Nanobody substitutions against a DUF86 domain-containing protein

Target, the DUF86 domain-containing protein of Faecalibacillus intestinalis: MKKIINDDKVLYKMVEYIKDVKEYTFDCNKEEFLEDKKTQDATVKKIELLGEMVSRLSDGFKLEHNEIQWREIKGLRNVAVHQYDSVSMEDIWDMVQEDVPTLNSALCKILEQEYEYDMRECK

Starting nanobody (VHH): QVQLVESGGGVVQTGDSLMLSCTVSGHTSGIYAAGWFRQTPRKQREFVAAITVASGDTIYGNSVKGRFTVSRDNAKNMVYLRMNSLKPEDTAVYFCAVTQRMVMVLTLPEQYKYWGQGTQVTVSS

Predicted structure:
């Protein structure tokens, strides 16, 4: 079976995963996150899915939008493997607070400006 | 603590070339990326170019693509911006900046923790 994947649909799925991460962490502070294994596992799973979606983007799209660090984002697909030797839950918390919102804004801008999606609710 | 010093600015004419240098000193281990930004008095800071340390990937703002080249010398902890075909609209204070953590979008000034004081570039008609 031949699957055709449109870059805009891949981006939209990435935005959906980011929305889940935001919802999982909305009501907690750092200390609560570091003590909540269930929320940690759910957040890590969505971050890994976010990274997995990068491989489904066309090479041309990634070159056109090289302001986004696709290689680094793709590396997130393995974050659970590295949790206890190179990536801490404190690192995950910092990523959720600082990097994930920045990526979300960049993806939503592309979807809105290049693909004419209604992204007014993207926050 | 990281310190950055830009040099190489000056007054040049339209069509000239200029090379800016940024010396990075202090606790320089772990630098993920270096960027160049510019600012005019009435505008917010504009992204110019960036380069990642490990992979050497480069990113350029649309207004400078094809004219400017960012490069680095890791052994000397130097970052460079070669500016070709300069125009009056390139007149600005140019800042170098670095981040020591991985970031996902390199064009945003808030992603960079350490900044130089800037060097003035003035392009005459």
């Amino acid at each position: 079976m031949k699957k055709i994947i449109n870059d805009d649909k891949v981006l939209y799925k990435m935005v959906e995963y980011i929305k889940d991460v935001k919802e999982y962490t909305f009501d907690c502070n750092k200390e609560e996150f570091l003590e909540d294994k269930k929320t940690q596992d759910a957040t890590v799973k969505k971050i890994e899915l976010l990274g997995e979606m990068v491989s489904r983007l066309s090479d041309g799209f990634k070159l056109e939008h090289n302001e986004i660090q696709w290689r680094e984002i793709k590396g997130l697909r393995n974050v659970a493997v590295h949790q206890y030797d190179s990536v801490s839950m404190e690192d995950i918390w910092d990523m959720v607070q600082e990097d994930v919102p920045t990526l979300n804004s960049a993806l939503c801008k592309i979807l809105e400006q290049e693909y004419e999606y209604d992204m007014r609710e993207c926050k | 603590q990281v310190q950055l010093v830009e040099s190489g600015g000056g007054v040049v004419q339209t069509g000239d070339s200029l090379m800016l240098s940024c010396t990075v000193s202090g606790h320089t281990s772990g630098i993920y990326a270096a960027g160049w930004f510019r600012q005019t008095p009435r505008k917010q800071r504009e992204f110019v170019a960036a380069i990642t340390v490990a992979s050497g990937d480069t990113i350029y703002g649309n207004s400078v693509k094809g004219r400017f080249t960012v490069s680095r010398d890791n052994a000397k902890n130097m970052v460079y911006l070669r500016m070709n075909s300069l125009k009056p609209e390139d007149t600005a204070v140019y800042f170098c900046a670095v981040t020591q953590r991985m970031v996902m979008v390199l064009t945003l000034p808030e992603q960079y923790k350490y900044w130089g004081q800037g060097t003035q570039v003035t392009v005459s008609s």

The site on the target comprised a loop, Asn66 to Gln69, and the helical residues Arg71, Glu72, Ile73, Leu76, Met95, Glu98, Asp99, Thr102, Leu103 and Ala106. Numbering ran sequentially along each chain, without an antibody scheme. All structures and changes in binding were computed, and none was checked by experiment.

Step 1 combined p.Tyr32Phe in CDR1 with p.Thr52Arg in CDR2, and computed binding went down. Tyr32 had hydrogen-bonded to target Gln69 and Glu72, while Thr52 had only grazed Gln69. Losing the tyrosine hydroxyl or crowding the loop with arginine could have been responsible, but the variant could not be placed reliably on the target.

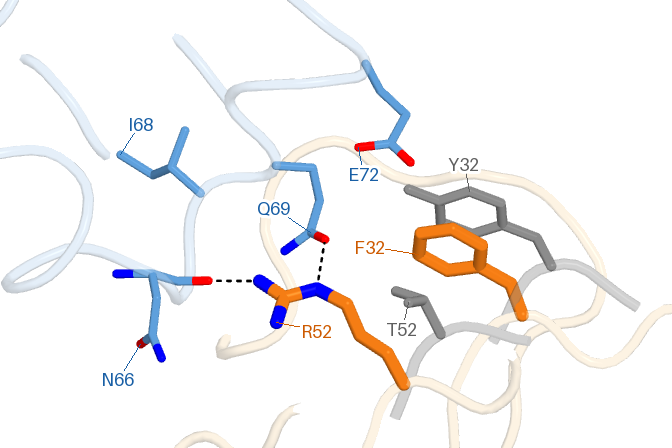
p.Tyr32Phe and p.Thr52Arg near target Gln69 and Glu72, with old side chains gray, new ones orange and target residues blue. The close-ups each come from a single predicted structure, whose polar contacts are dashed; a bond that most other predictions lack is treated as absent in the text.

In step 2, p.Met104Leu and p.Val105Asn in CDR3 lowered computed binding. Met104 had nestled among target Ile73, Met95, Asp99 and Leu103, and Val105 had rested on target Ala106. Branched leucine may have fitted this largely nonpolar pocket poorly, or asparagine may have been too polar beside it. The new contacts were uncertain.

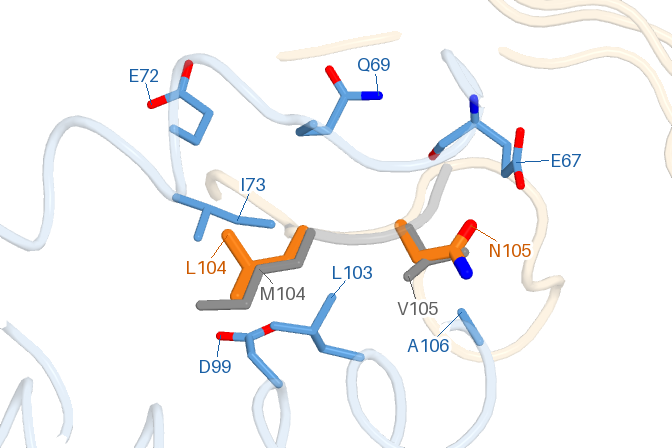
p.Met104Leu and p.Val105Asn with target Ile73, Leu103 and Ala106.

With p.Thr58Asn in CDR2 and p.Leu106Gln in CDR3, step 3 saw computed binding fall. Thr58 had made a backbone hydrogen bond with target Asn66. Leu106 had paired its backbone with that of target Glu67 and leaned on target Gln69. Backbone bonds can survive a substitution, so lost leucine packing was one possible cause, though no dependable structure emerged.

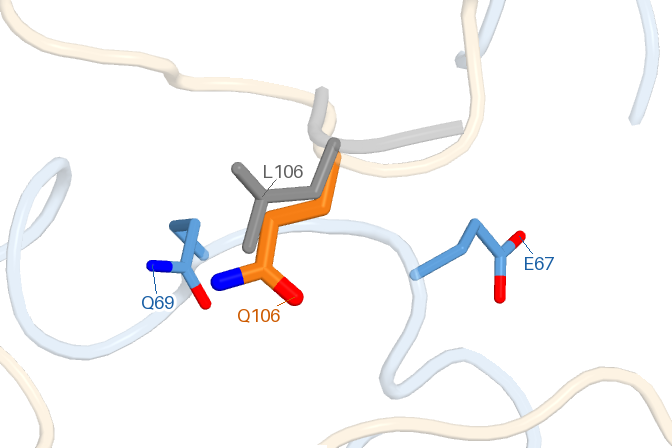
p.Leu106Gln beside target Glu67 and Gln69.

Step 4 tried p.Met104Ala and p.Val105Ile, and computed binding dropped. Alanine was probably too short to replace methionine against target Ile73 and Leu103. The modelled complex was unreliable, and the effect of the larger isoleucine near target Ala106 could not be separated out.

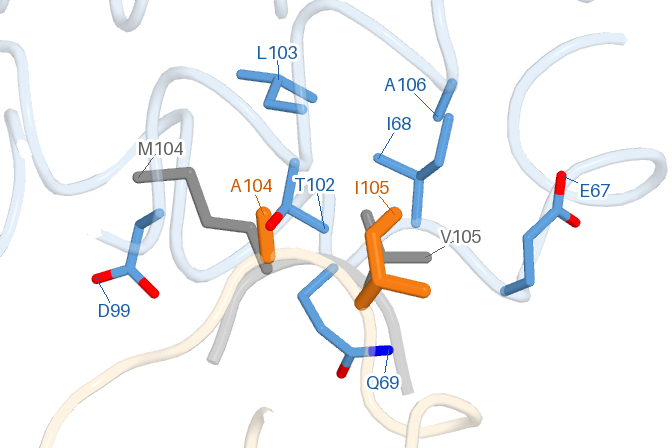
p.Met104Ala and p.Val105Ile with target Asp99, Leu103 and Ala106.

The substitutions of step 5, p.Tyr32Val and p.Val105Thr, sent computed binding down. Valine could not supply tyrosine's side-chain hydrogen bonding near target Gln69 and Glu72, and threonine put a hydroxyl into a formerly nonpolar contact with target Ala106. Either might have mattered, but how the variant sat remained unclear.

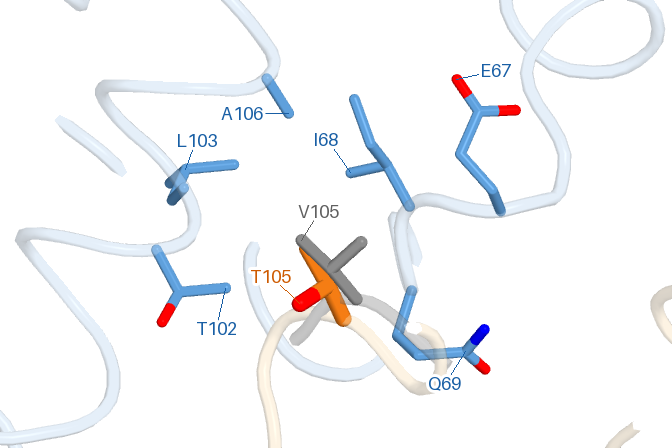
p.Val105Thr near target Thr102, Leu103 and Ala106.

Step 6 made p.Arg101Tyr alone in CDR3, and computed binding declined. Arg101 had formed salt bridges with target Glu98 and Asp99. Although the tyrosine's position was uncertain, the result suggested that this acidic patch favored a positive partner. The starting nanobody remained the best design so far.

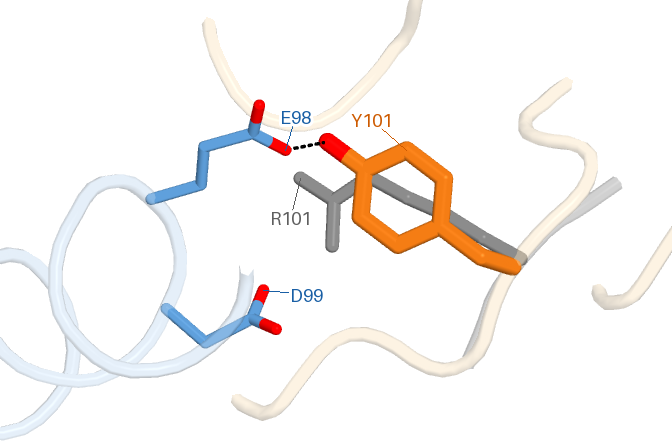
p.Arg101Tyr with target Glu98 and Asp99.

In step 7, p.Met102Pro in CDR3 raised computed binding sharply. Proline lay against target Glu72, as methionine had. Elsewhere, binder Glu110 gained a contact with target Thr102, and binder Asp57 lost its salt bridge to target Arg71. These shifts did not explain so large a gain. Proline restricts backbone rotation, so it may have held CDR3 in a shape suited to the site. This variant became the best design so far.

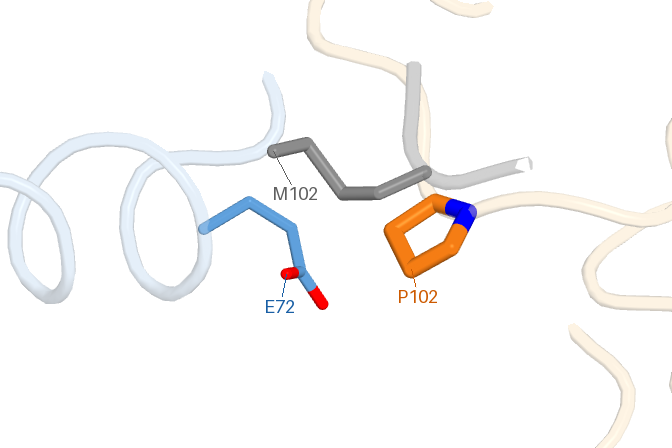
p.Met102Pro beside target Glu72.

Step 8 paired the reversal p.Pro102Met with p.Gln111Glu in CDR3, and computed binding fell steeply. Gln111 had touched and hydrogen-bonded to target Thr102, and the variant gave no trustworthy arrangement for comparison. Glutamate might have been repelled by target Glu98 and Asp99, but removing the proline could have accounted for the loss by itself.

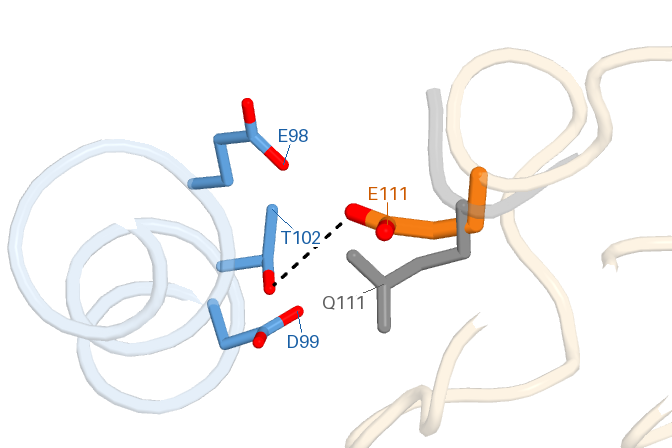
p.Gln111Glu with target Glu98, Asp99 and Thr102.

Step 9 introduced p.Met104Phe and p.Thr107Asn in CDR3, and computed binding went up. Phe104 kept methionine's backbone hydrogen bond with target Gln69 and its packing against target Ile73, Leu76, Met95, Asp99 and Leu103, and it also reached Glu72. Asn107 met target Glu67 as threonine had. Target Thr102 gained contact with binder Val105 and lost it with binder Leu108 and Glu110. The aromatic ring plausibly filled the pocket more fully, though neither substitution was tested alone. Both were carried forward.

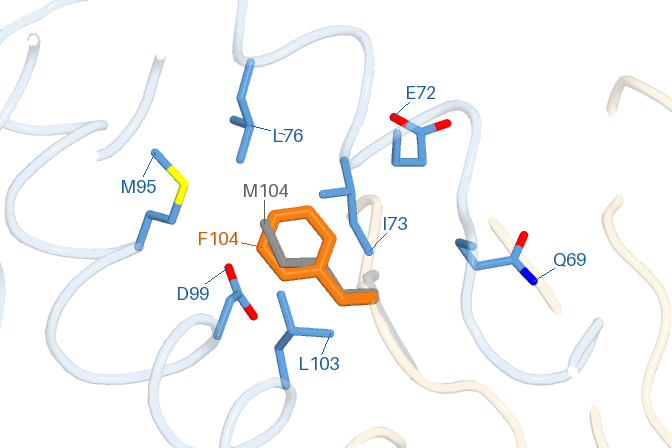
p.Met104Phe among target Glu72, Ile73, Leu76, Met95 and Leu103.

After p.Phe104Leu and p.Asn107Arg in step 10, computed binding was far lower. Leucine offered the pocket less surface than the ring had. Arginine might in principle have paired with target Glu67, which Asn107 had touched, but the complex was too uncertain to show whether it did.

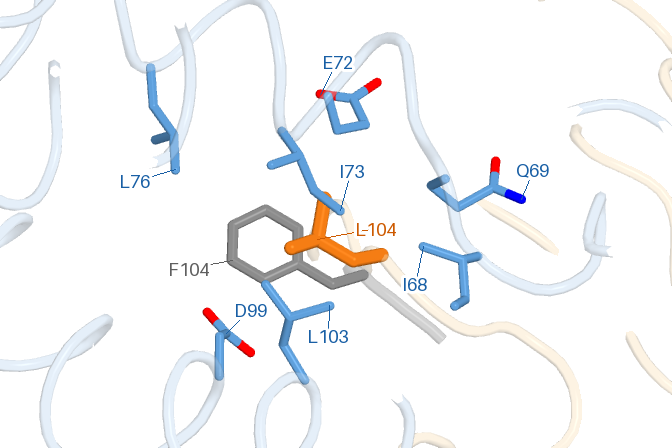
p.Phe104Leu, overlaid on the earlier design's pose, with target Ile73, Leu76 and Leu103.

Step 11, p.Asp57Gln in CDR2 with p.Pro102Asn, reduced computed binding. In the best design so far, Asp57 was again forming a salt bridge with target Arg71, whereas neutral Gln57 hydrogen-bonded to the backbone of target Asn66. Asn102 kept the packing against target Glu72 and added a hydrogen bond to it, but binder Tyr32 lost its own bond to Glu72, and binder Val105 parted from target Leu103. The new bonds apparently did not make up for these losses or for proline's rigidity.

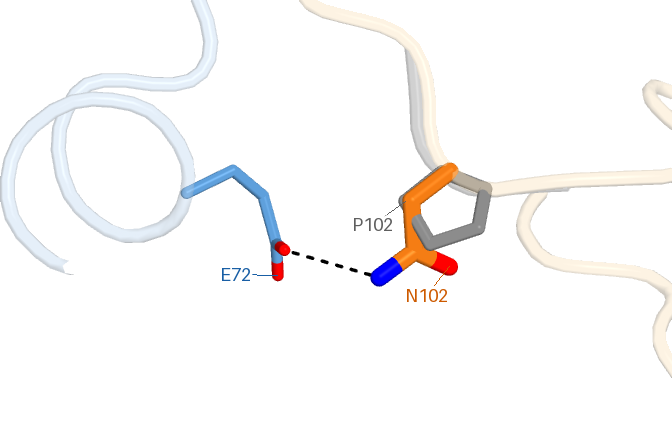
p.Pro102Asn beside target Glu72.

In step 12, p.Ile59Val in CDR2 left computed binding essentially unchanged. Both side chains lay against target Asn66 and Glu67, suggesting that isoleucine's extra carbon added little. Ile59 was retained.

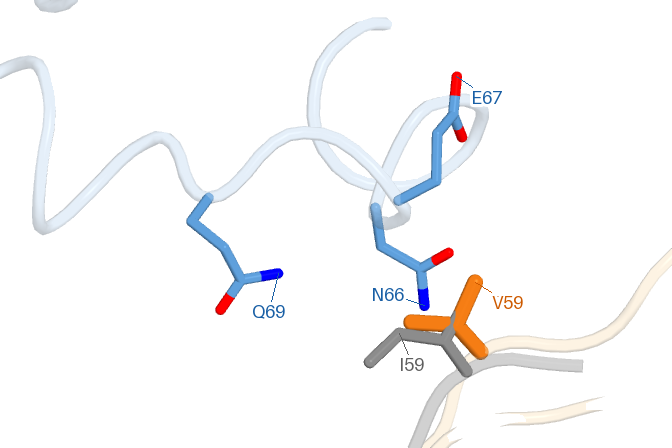
p.Ile59Val with target Asn66, Glu67 and Gln69.

Step 13 brought p.Thr58Glu in CDR2 and p.Leu108Val in CDR3, and computed binding rose. Glu58 preserved the backbone hydrogen bond with target Asn66, and Val108, like leucine before it, only brushed target Thr102. The contacts did not explain the gain or show which substitution produced it. Both entered the best design so far.

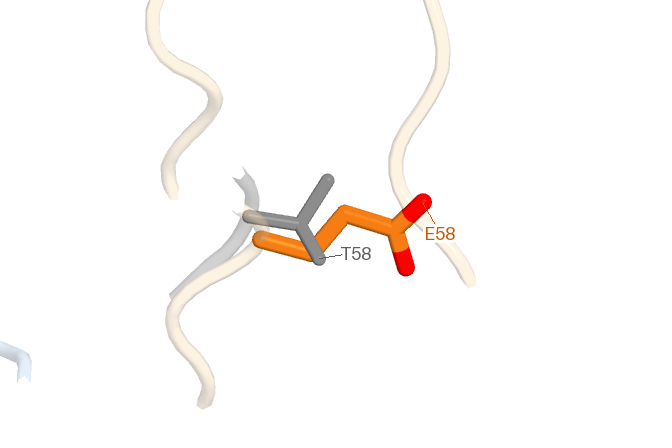
p.Thr58Glu, with no target residue close enough to be drawn.

With p.Phe104Ala and p.Val105Ile in step 14, computed binding dropped a long way. Ala104 still bonded to the backbone of target Gln69, but of the pocket lining it reached only Ile73. Ile105 kept valine's contacts with target Thr102, Leu103 and Ala106 and added Ile68. The emptied pocket probably outweighed anything gained next to it.

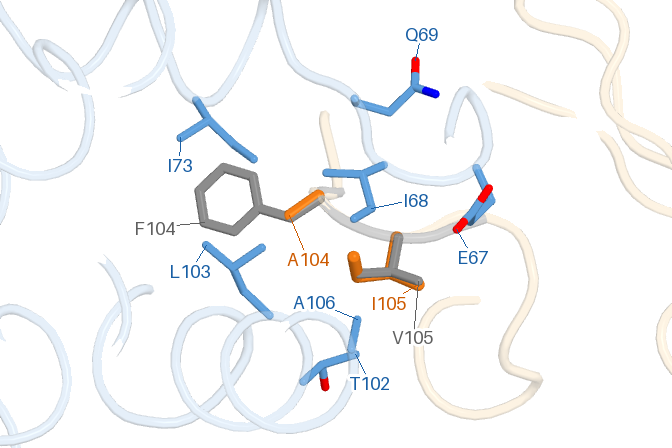
p.Phe104Ala and p.Val105Ile with target Ile68, Ile73, Leu103 and Ala106.

Step 15 made p.Leu106His and p.Gln111Thr, which took computed binding down markedly. His106 held the backbone pairing with target Glu67 but lost leucine's packing against target Gln69. The shorter Thr111 scarcely reached target Thr102, where glutamine had rested. Binder Tyr32 also stopped packing against target Gln69 and Glu72, suggesting that the disturbance had spread from CDR3 to CDR1.

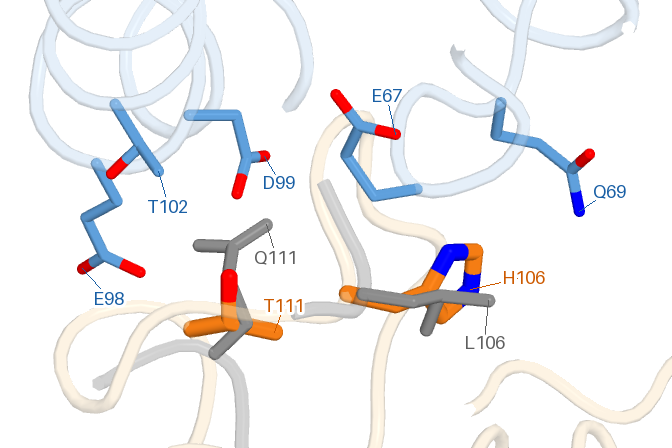
p.Leu106His and p.Gln111Thr with target Glu67, Gln69 and Thr102.

In step 16, p.Tyr32Val and p.Phe104Ala produced a large fall in computed binding. Val32 made no lasting contact, giving up tyrosine's hydrogen bonds and packing with target Gln69 and Glu72. Ala104 retained only its backbone bond to Gln69. Binder Val108 settled against target Thr102, which seemed small compensation for removing both aromatic side chains.

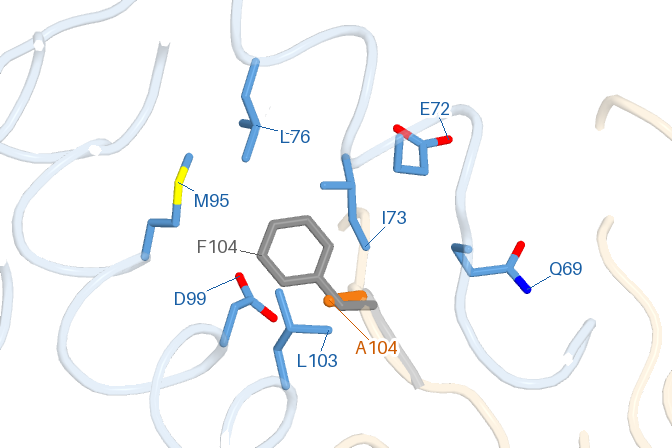
p.Phe104Ala among target Gln69, Ile73, Leu76, Met95 and Leu103.

The best design overall came from step 13 and carried p.Thr58Glu, p.Met102Pro, p.Met104Phe, p.Thr107Asn and p.Leu108Val. Its computed binding was far above that of the starting nanobody, and its interface was predicted with confidence.

Final nanobody: QVQLVESGGGVVQTGDSLMLSCTVSGHTSGIYAAGWFRQTPRKQREFVAAITVASGDEIYGNSVKGRFTVSRDNAKNMVYLRMNSLKPEDTAVYFCAVTQRPVFVLNVPEQYKYWGQGTQVTVSS

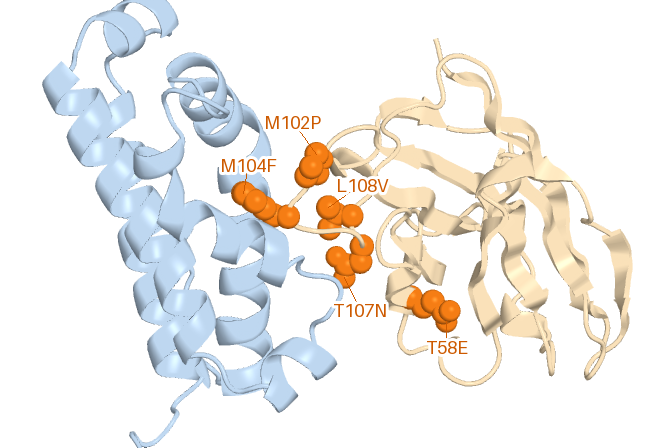
The whole final complex, with the target pale blue, the binder pale orange and the side chains that differ from the start as orange spheres.

The predictions favored an interface carried mainly by CDR3. Proline at binder position 102 gave the clearest individual gain, perhaps by stiffening the loop. The preferred design placed a large aromatic side chain at 104 in the pocket formed by target Ile73, Leu76, Met95 and Leu103, with nonpolar Val105 and Leu106 following it. The backbones of binder residues 104 and 106 paired with target Gln69 and Glu67. Around this core, the predictions favored positive Arg101 facing target Asp99 and, on evidence from paired substitutions only, Tyr32 against target Gln69 and Glu72 and Gln111 against target Thr102. Binder position 59 accepted isoleucine or valine, while Glu58, Asn107 and Val108 had no individually established benefit.

The predictions disfavored replacing the binder's Arg101 with tyrosine. They also disfavored every combination that removed Pro102, put alanine or leucine at 104, replaced Tyr32, or made 105 or 106 polar.